User: The target is sirohydrochlorin chelatase from Vampirovibrio: MTSTHTAATRLVLLAHGSRDPRWQAPFVDLLNKARQQLGESAVDLAYMEMCAPSLLDIAEPAYQQGVRQIKVLPLFMSAGGHVSKDLPMLAEQVMMAFDGLEVDILPPVGEHDTVIAAFLSVITQSAQSNCPIS
The starting nanobody, numbered sequentially along its chain, is: DVQLVESGGGLVQAGGSLGLSCAASGTIGEIRLVGWYRQAPGKQREMVATSLSDGGNKYADSAKGRFTISRDNAKNTVYLQMNSLKPEDTAVYYCNYLIRDSRGGNYLYWGQGTQVTVSS

Predicted structure:
Amino acid sequence: MTSTHTAATRLVLLAHGSRDPRWQAPFVDLLNKARQQLGESAVDLAYMEMCAPSLLDIAEPAYQQGVRQIKVLPLFMSAGGHVSKDLPMLAEQVMMAFDGLEVDILPPVGEHDTVIAAFLSVITQSAQSNCPIS
Amino acid sequence: DVQLVESGGGLVQAGGSLGLSCAASGTIGEIRLVGWYRQAPGKQREMVATSLSDGGNKYADSAKGRFTISRDNAKNTVYLQMNSLKPEDTAVYYCNYLIRDSRGGNYLYWGQGTQVTVSS
């Protein structure tokens, strides 16, 4: 039943991309954990550049399966640079290509208070360990 | 490693026509999606037309019935035929290509832009 919450909606985790497959492994691990909680068909992973799949590679089969809303969660610290310019235009282009498809770009995870708090917890713990400067 | 070059811009009187082209050169992989955008001074860039690799063409409301996107896959070139031009069509026009390279990477490429000016 978790796979059917908003059967017309798909969450797409969006990472930057790399030609190095070791860079991709943490994102694939995150996808698998998210799917365990939300359902196999509720979440996909796409990359901005350098490796497959792209947002288009995800959107096309999802659309054919009846998805009409895609929410894009950028796995970035901030919305600076090409994320702020290229991603909205690609999303608009994808929406025009598939009639009735909505693509909403969520704030990057790094701007979320929960993520900032988690980073700060790790920073605090690191400063309390056997750090060379302490 | 792909370069996009727009051409065909210029000055035209209202009611006139212009044909824009956007040629891709370099090592071209699979072209997944192509599009035309425009940006008028002081405005945000807006989409005008898009074409999927299988030939599905879509247009913004401001372009429907006046503009036609087409492709020549043998020349790796996309065209925008603009008819019945209005002063509000004055903008820099950009093409983009979403290309999947031979290693499976996806890349969004932009052209440099070509100026279209429609005099009243």
């Amino acid at each position: 039943m978790t796979s059917t919450h908003t059967a017309a909606t798909r969450l797409v985790l969006l990472a930057h991309g790399s030609r190095d497959p070791r860079w991709q492994a943490p994102f694939v691990d995150l996808l698998n954990k998210a799917r365990q909680q939300l359902g196999e068909s509720a979440v996909d992973l796409a990359y901005m550049e350098m490796c497959a799949p792209s947002l288009l590679d995800i959107a096309e089969p999802a659309y054919q399966q009846g998805v009409r809303q895609i929410k894009v969660l950028p796995l970035f610290m901030s919305a600076g640079g090409h994320v702020s310019k290229d991603l909205p235009m690609l999303a608009e282009q994808v929406m025009m290509a598939f009639d009735g498809l909505e693509v909403d770009i969520l704030p990057p995870v790094g701007e979320h208070d929960t993520v900032i708090a988690a980073f700060l917890s790790v920073i605090t713990q690191s400063a309390q360990s056997n750090c060379p400067i302490s | 490693d792909v370069q996009l070059v727009e051409s065909g811009g210029g000055l035209v009187q209202a009611g006139g026509s212009l044909g824009l082209s956007c040629a891709a050169s370099g090592t071209i992989g699979e072209i997944r999606l192509v599009g035309w955008y425009r940006q008028a001074p002081g405005k945000q860039r807006e989409m005008v037309a898009t074409s999927l690799s299988d030939g599905g063409n879509k247009y913004a409301d401001s372009a429907k019935g006046r503009f036609t996107i087409s492709r020549d896959n043998a020349k790796n070139t996309v065209y925008l035929q603009m008819n019945s031009l209005k002063p509000e069509d004055t903008a820099v026009y950009y093409c983009n290509y979403l290309i999947r390279d031979s290693r499976g990477g996806n890349y969004l490429y932009w052209g440099q832009g070509t100026q279209v000016t429609v005099s009243s």

Model: All structures and binding outcomes here are computed predictions, not measurements.

User: What's the binding outcome of tyrosine in place of Leu33 and valine in place of Leu52 in the binder?

Model: A large predicted reduction. Leu33 in CDR1 rests against target Gln93, and Leu52 in CDR2 against target Ala97 and Phe98. The mutant has no reliable bound arrangement. Enlarging one side chain and shortening the other may spoil the fit, but their effects aren't separated.

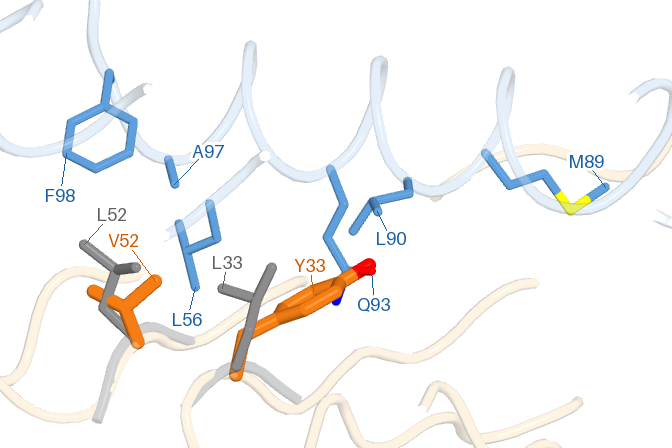
Tyrosine in place of Leu33 and valine in place of Leu52 are overlaid on the earlier pose near target Gln93 and Phe98, with old side chains gray, new ones orange and target residues blue. Here and below, any dashes link polar atoms that lie close in one sampled model; some don't hold up in repeat predictions, and the text doesn't count them.

User: Does phenylalanine in place of Tyr107 make a better or worse binder?

Model: Neither; predicted binding stays comparable. Without its hydroxyl, this CDR3 ring loses its hydrogen bond and packing with target Arg19, but keeps Met50 and meets Glu49. The hydroxyl seems dispensable here. The edit isn't kept.

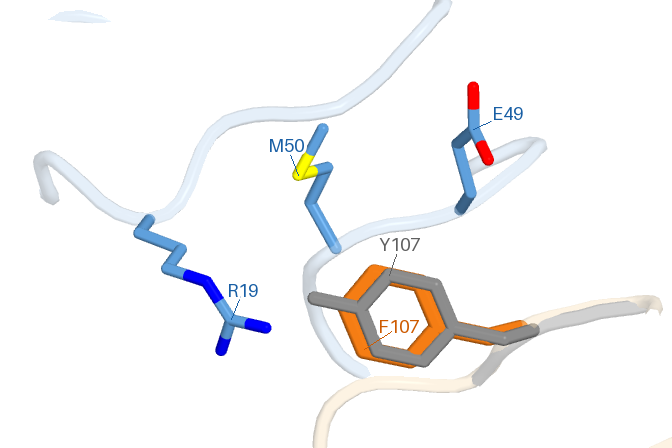
Phenylalanine in place of Tyr107 appears with target Arg19, Glu49 and Met50.

User: Is asparagine in place of Lys58 an improvement or a regression?

Model: A large predicted regression. Lys58 in CDR2 lies along target Met96 and forms a salt bridge with Asp99. Shorter, neutral asparagine cannot supply that charge pairing, which may explain why the mutant isn't placed with confidence.

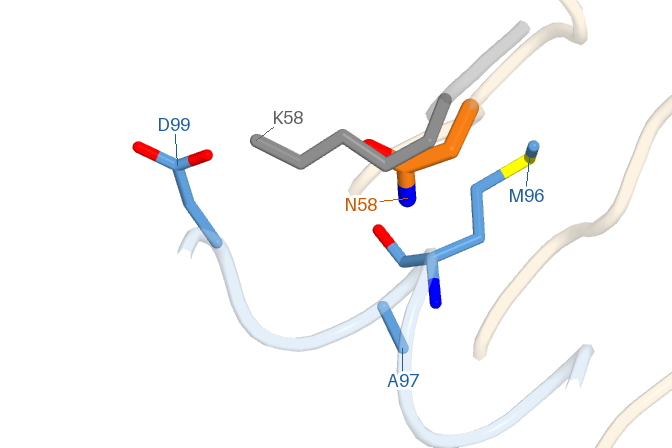
Asparagine in place of Lys58 appears with target Met96 and Asp99.

User: Is binding preserved with serine in place of Leu33 and phenylalanine in place of Gly105?

Model: No, predicted binding falls sharply, with no dependable pose. Serine offers target Gln93 less surface than leucine, while phenylalanine adds bulk where CDR3 skims target Met50 and Cys51. Either could be responsible.

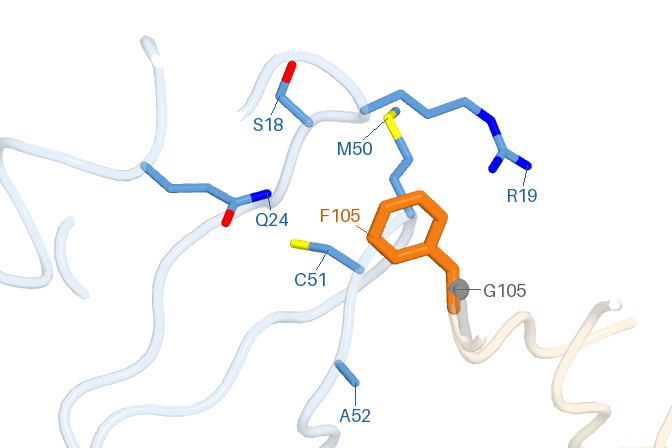
Phenylalanine in place of Gly105 is overlaid on the earlier pose near target Met50 and Cys51.

User: Do lysine in place of Leu98 and glutamine in place of Asn106 strengthen the hold?

Model: No, modelled binding gets much weaker, and the pose is uncertain. In CDR3, Leu98 contacts target Leu56, while Asn106 hydrogen-bonds to target Asp57 and the backbone of Met50 and Cys51. A charge beside leucine could be costly, as could a longer amide.

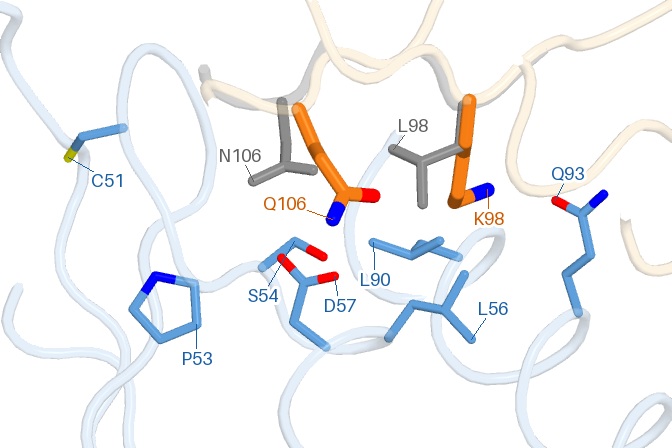
Lysine in place of Leu98 and glutamine in place of Asn106 are overlaid on the earlier pose near target Leu56 and Asp57.

User: What comes of histidine in place of Leu52 and phenylalanine in place of Tyr107?

Model: A large reduction in predicted binding, without a trustworthy pose. Since Phe107 alone is tolerated, histidine is the likelier cause: its polar ring may suit target Ala97 and Phe98 poorly.

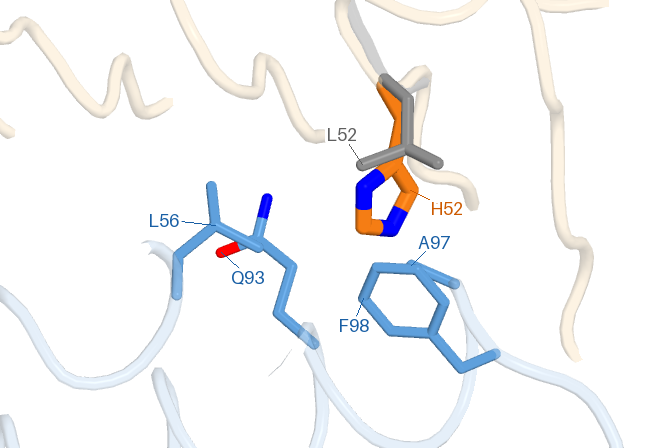
Histidine in place of Leu52 is overlaid on the earlier pose near target Ala97 and Phe98.

User: Is the binder better or worse with isoleucine in place of Leu98 and lysine in place of Arg100?

Model: Much worse, by prediction. Leu98 meets target Leu56, and Arg100 only grazes target Asp57. Both edits are conservative, and with no reliable pose, the contacts don't explain so large a drop.

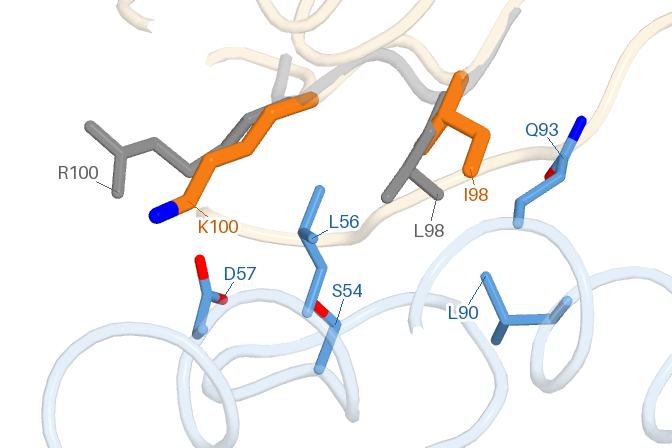
Isoleucine in place of Leu98 and lysine in place of Arg100 appear with target Leu56 and Asp57.

User: Are methionine in place of Asp101 and serine in place of Gly105 an improvement or a regression?

Model: A predicted regression. Ser105 gains packing and a hydrogen bond to target Met50's backbone, but Met101 gives up the salt bridge to target Arg19. Binder Gly104 also loses its backbone bond to target Ala52. These losses apparently dominate, even though binder Arg103 no longer brings its like charge near Arg19.

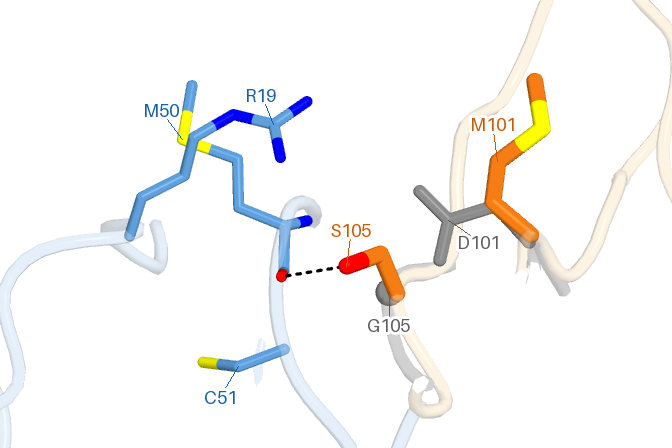
Methionine in place of Asp101 and serine in place of Gly105 appear with target Arg19 and Met50.

User: Is binding preserved with only phenylalanine in place of Gly105?

Model: No, it's predicted to be greatly reduced. This edit alone leaves the pose unresolved. The loop beside target Met50 and Cys51 may need glycine's flexibility or lack room for a ring.

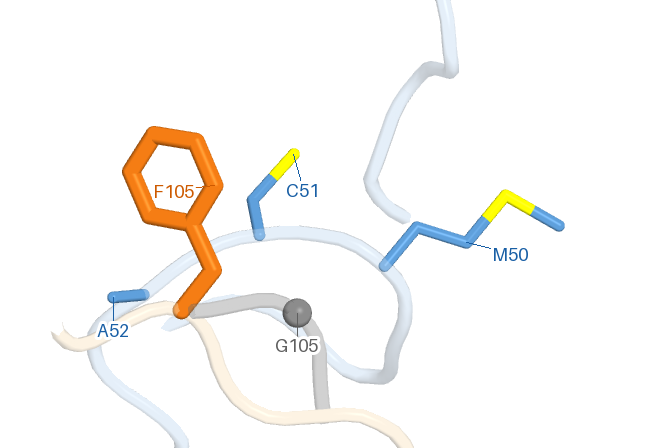
Phenylalanine in place of Gly105 appears with target Met50, Cys51 and Ala52.

User: Do arginine in place of Lys58 and tyrosine in place of Leu98 strengthen binding?

Model: No, predicted binding is far weaker, with no convincing pose. Arginine keeps the charge facing target Asp99 but changes its shape, and tyrosine adds bulk beside target Leu56. This mutant cannot distinguish their effects.

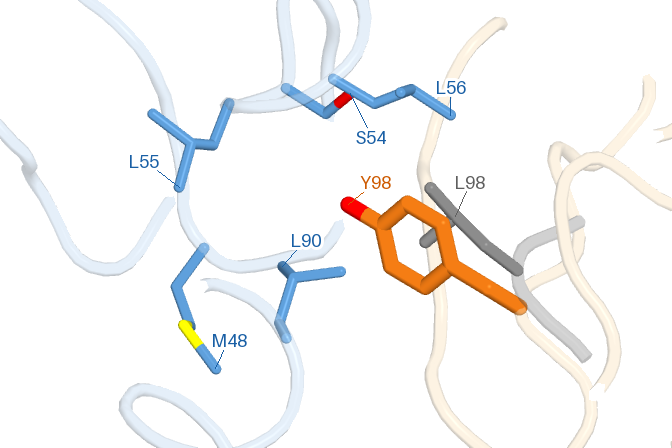
Tyrosine in place of Leu98 appears with target Ser54, Leu56 and Leu90.

User: What's the outcome of threonine in place of Val34?

Model: A predicted improvement, making this the best design so far. Threonine resembles valine in shape but carries a hydroxyl, and this CDR1 position keeps its backbone hydrogen bond to target Gln93. Target Ala97 now meets binder Thr50 instead of Leu52. These small shifts don't clearly explain the gain.

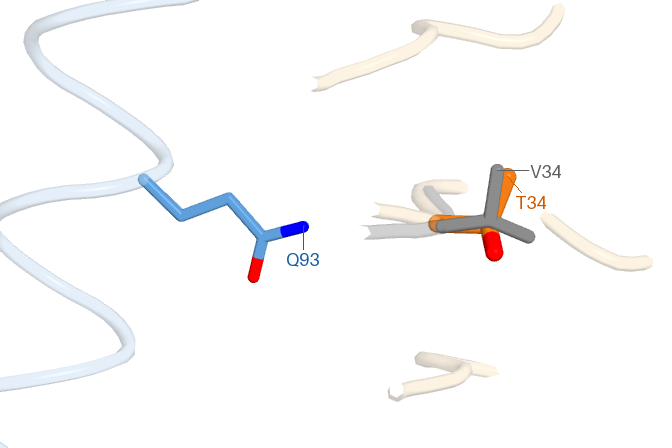
Threonine in place of Val34 appears with target Gln93.

User: With Thr34 kept, does tyrosine in place of Asn96 make a better or worse binder?

Model: A far worse one, as modelled. Asn96 in CDR3 hydrogen-bonds to target Gln93, which several binder residues surround. A large ring probably crowds that cluster, though no reliable pose shows it.

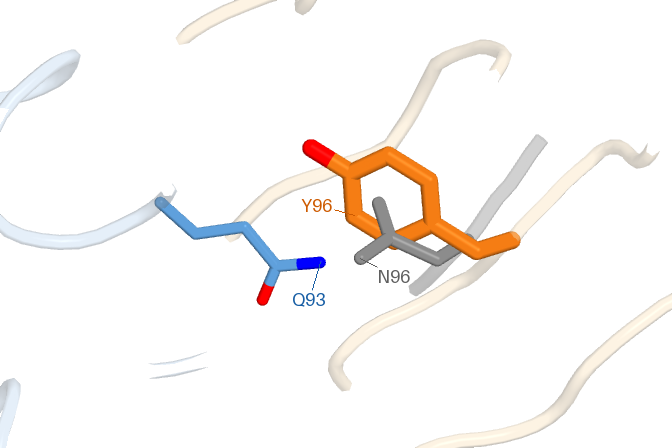
Tyrosine in place of Asn96 appears with target Gln93.

User: Are tyrosine in place of Leu98 and serine in place of Asn106 an improvement or a regression?

Model: A predicted improvement, and both join the best design so far. Tyr98 keeps target Leu56 and also reaches Ser54 and Leu90. Ser106 gives up hydrogen bonds to target Met50 and Asp57, while binder Tyr107 gains one to Met50's backbone and touches Glu49. Binder Tyr37 loses its packing against target Met89.

Broader packing and a resettled loop may outweigh the losses, but neither edit earns sole credit. Tyr98 evidently can fit, so its earlier setback may reflect Arg58 or a need for Ser106.

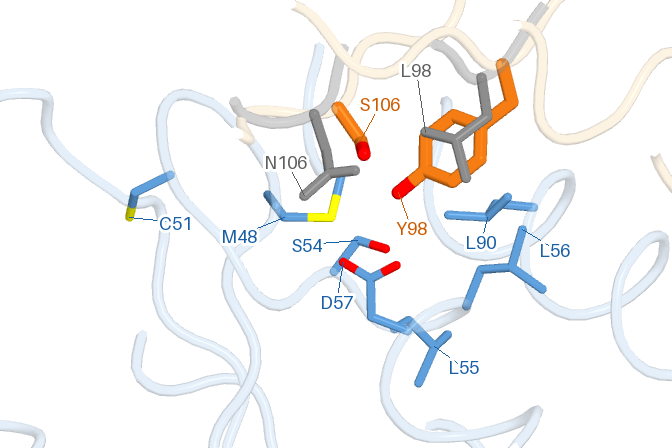
Tyrosine in place of Leu98 and serine in place of Asn106 appear with target Ser54, Leu56, Asp57 and Leu90.

User: Is that design's binding preserved with tyrosine in place of Gly104?

Model: No, predicted binding drops steeply, leaving the pose uncertain. Gly104 in CDR3 bonds backbone to backbone with target Ala52, perhaps through a turn that tyrosine adopts poorly.

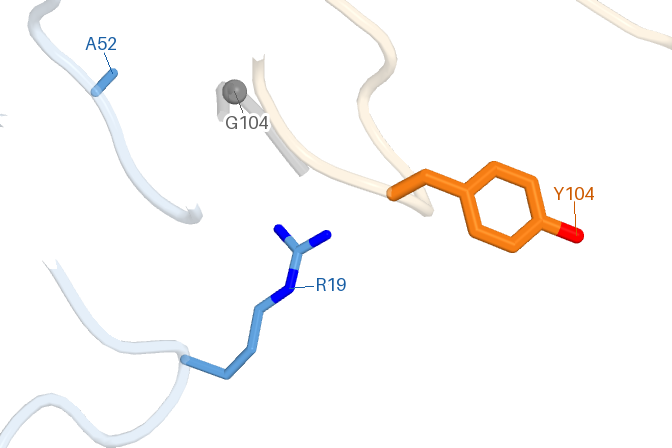
Tyrosine in place of Gly104 is overlaid on the earlier pose near target Arg19 and Ala52.

User: Does glutamine in place of Tyr59 strengthen the hold?

Model: No, predicted binding stays roughly where it was. Either residue at this CDR2 position only brushes target Met96, so little seems at stake. The edit isn't kept.

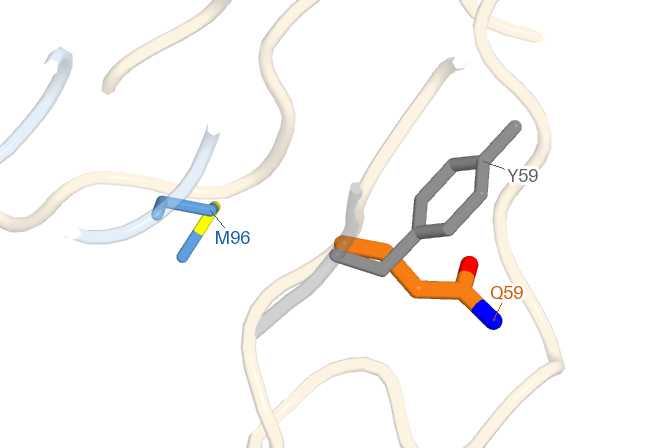
Glutamine in place of Tyr59 appears with target Met96.

User: What's the outcome of asparagine in place of Lys58 on the best design so far?

Model: A predicted reduction. Asn58 still touches target Met96 and bonds to its backbone, but loses the Asp99 salt bridge and the bond to Ala97's backbone. Binder Thr50 also stops packing against target Gln93. Lysine's reach and charge again seem valuable.

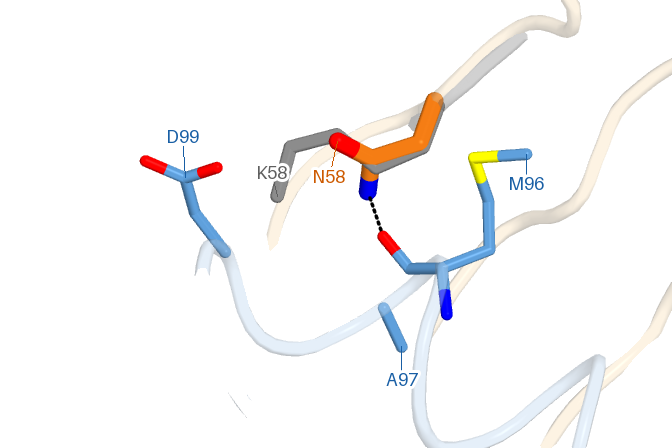
Asparagine in place of Lys58 appears with target Met96, Ala97 and Asp99.

User: Do phenylalanine in place of Tyr98 and aspartate in place of Gly105 make a better or worse binder?

Model: A much worse one, by prediction. Phe98 retains target Ser54 and Leu56 but loses Leu90, and Asp105 only grazes target Ala52. Binder Gly104 and Lys58 lose their hydrogen bonds to the target's backbone. The missing hydroxyl, a distorted loop or both could account for it.

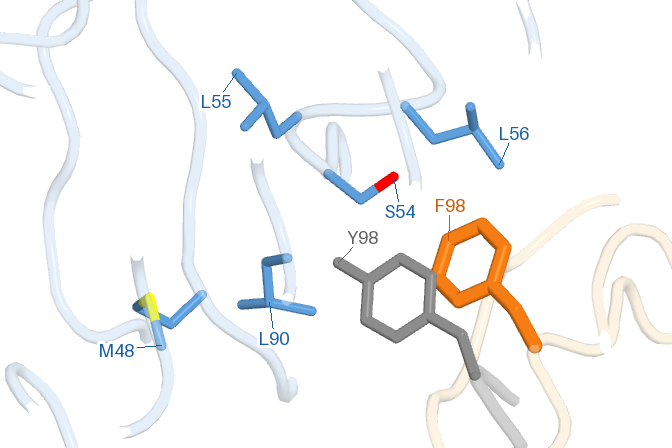
Phenylalanine in place of Tyr98 appears with target Ser54, Leu56 and Leu90.

User: Is tyrosine in place of Leu33, by itself, an improvement or a regression?

Model: A large predicted regression, with no dependable pose. Leucine fits against target Gln93, where tyrosine is probably too bulky.

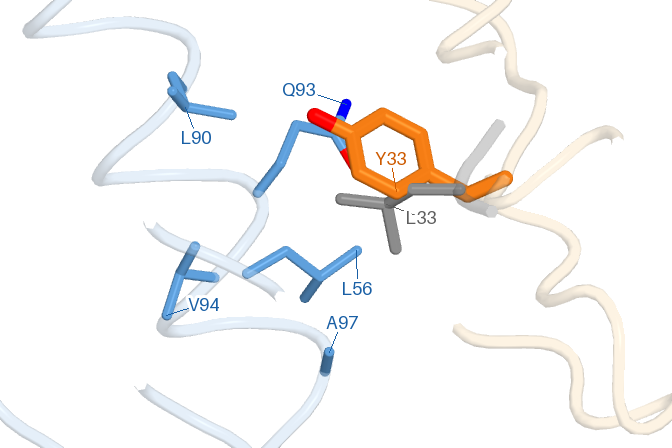
Tyrosine in place of Leu33 is overlaid on the earlier pose near target Leu56, Leu90 and Gln93.

User: Which design is best overall?

Model: The one with threonine in place of Val34, tyrosine in place of Leu98 and serine in place of Asn106. It has a confidently modelled interface and is predicted to bind far better than the start.

Its sequence is: DVQLVESGGGLVQAGGSLGLSCAASGTIGEIRLTGWYRQAPGKQREMVATSLSDGGNKYADSAKGRFTISRDNAKNTVYLQMNSLKPEDTAVYYCNYYIRDSRGGSYLYWGQGTQVTVSS

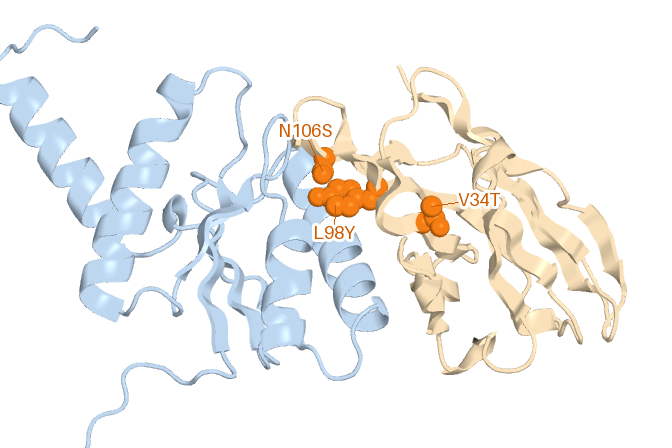
The whole complex shows the target in pale blue and the binder in pale orange, with changed side chains as orange spheres.

User: What does this target want from a binder?

Model: The predictions favor compact polar residues around target Gln93, with hydrogen bonds from binder Thr50, Asn96 and the backbone of Thr34. They favor leucines at binder positions 33 and 52, and Tyr98, paired with Ser106, spanning target Ser54, Leu56 and Leu90.

Salt bridges join binder Lys58 to target Asp99, binder Asp101 to target Arg19, and binder Arg32 to target Asp57 and Glu60. An aromatic ring at binder position 107 covers target Met50. The binder's unedited framework residues Tyr37, Arg45, Met47 and Trp110 line the target's helical stretch from Asp86 to Met96.

The predictions disfavor large rings at binder positions 33, 96, 104 and 105, and losing the lysine at 58. They favor keeping both glycines at 104 and 105, where CDR3 meets the target's backbone.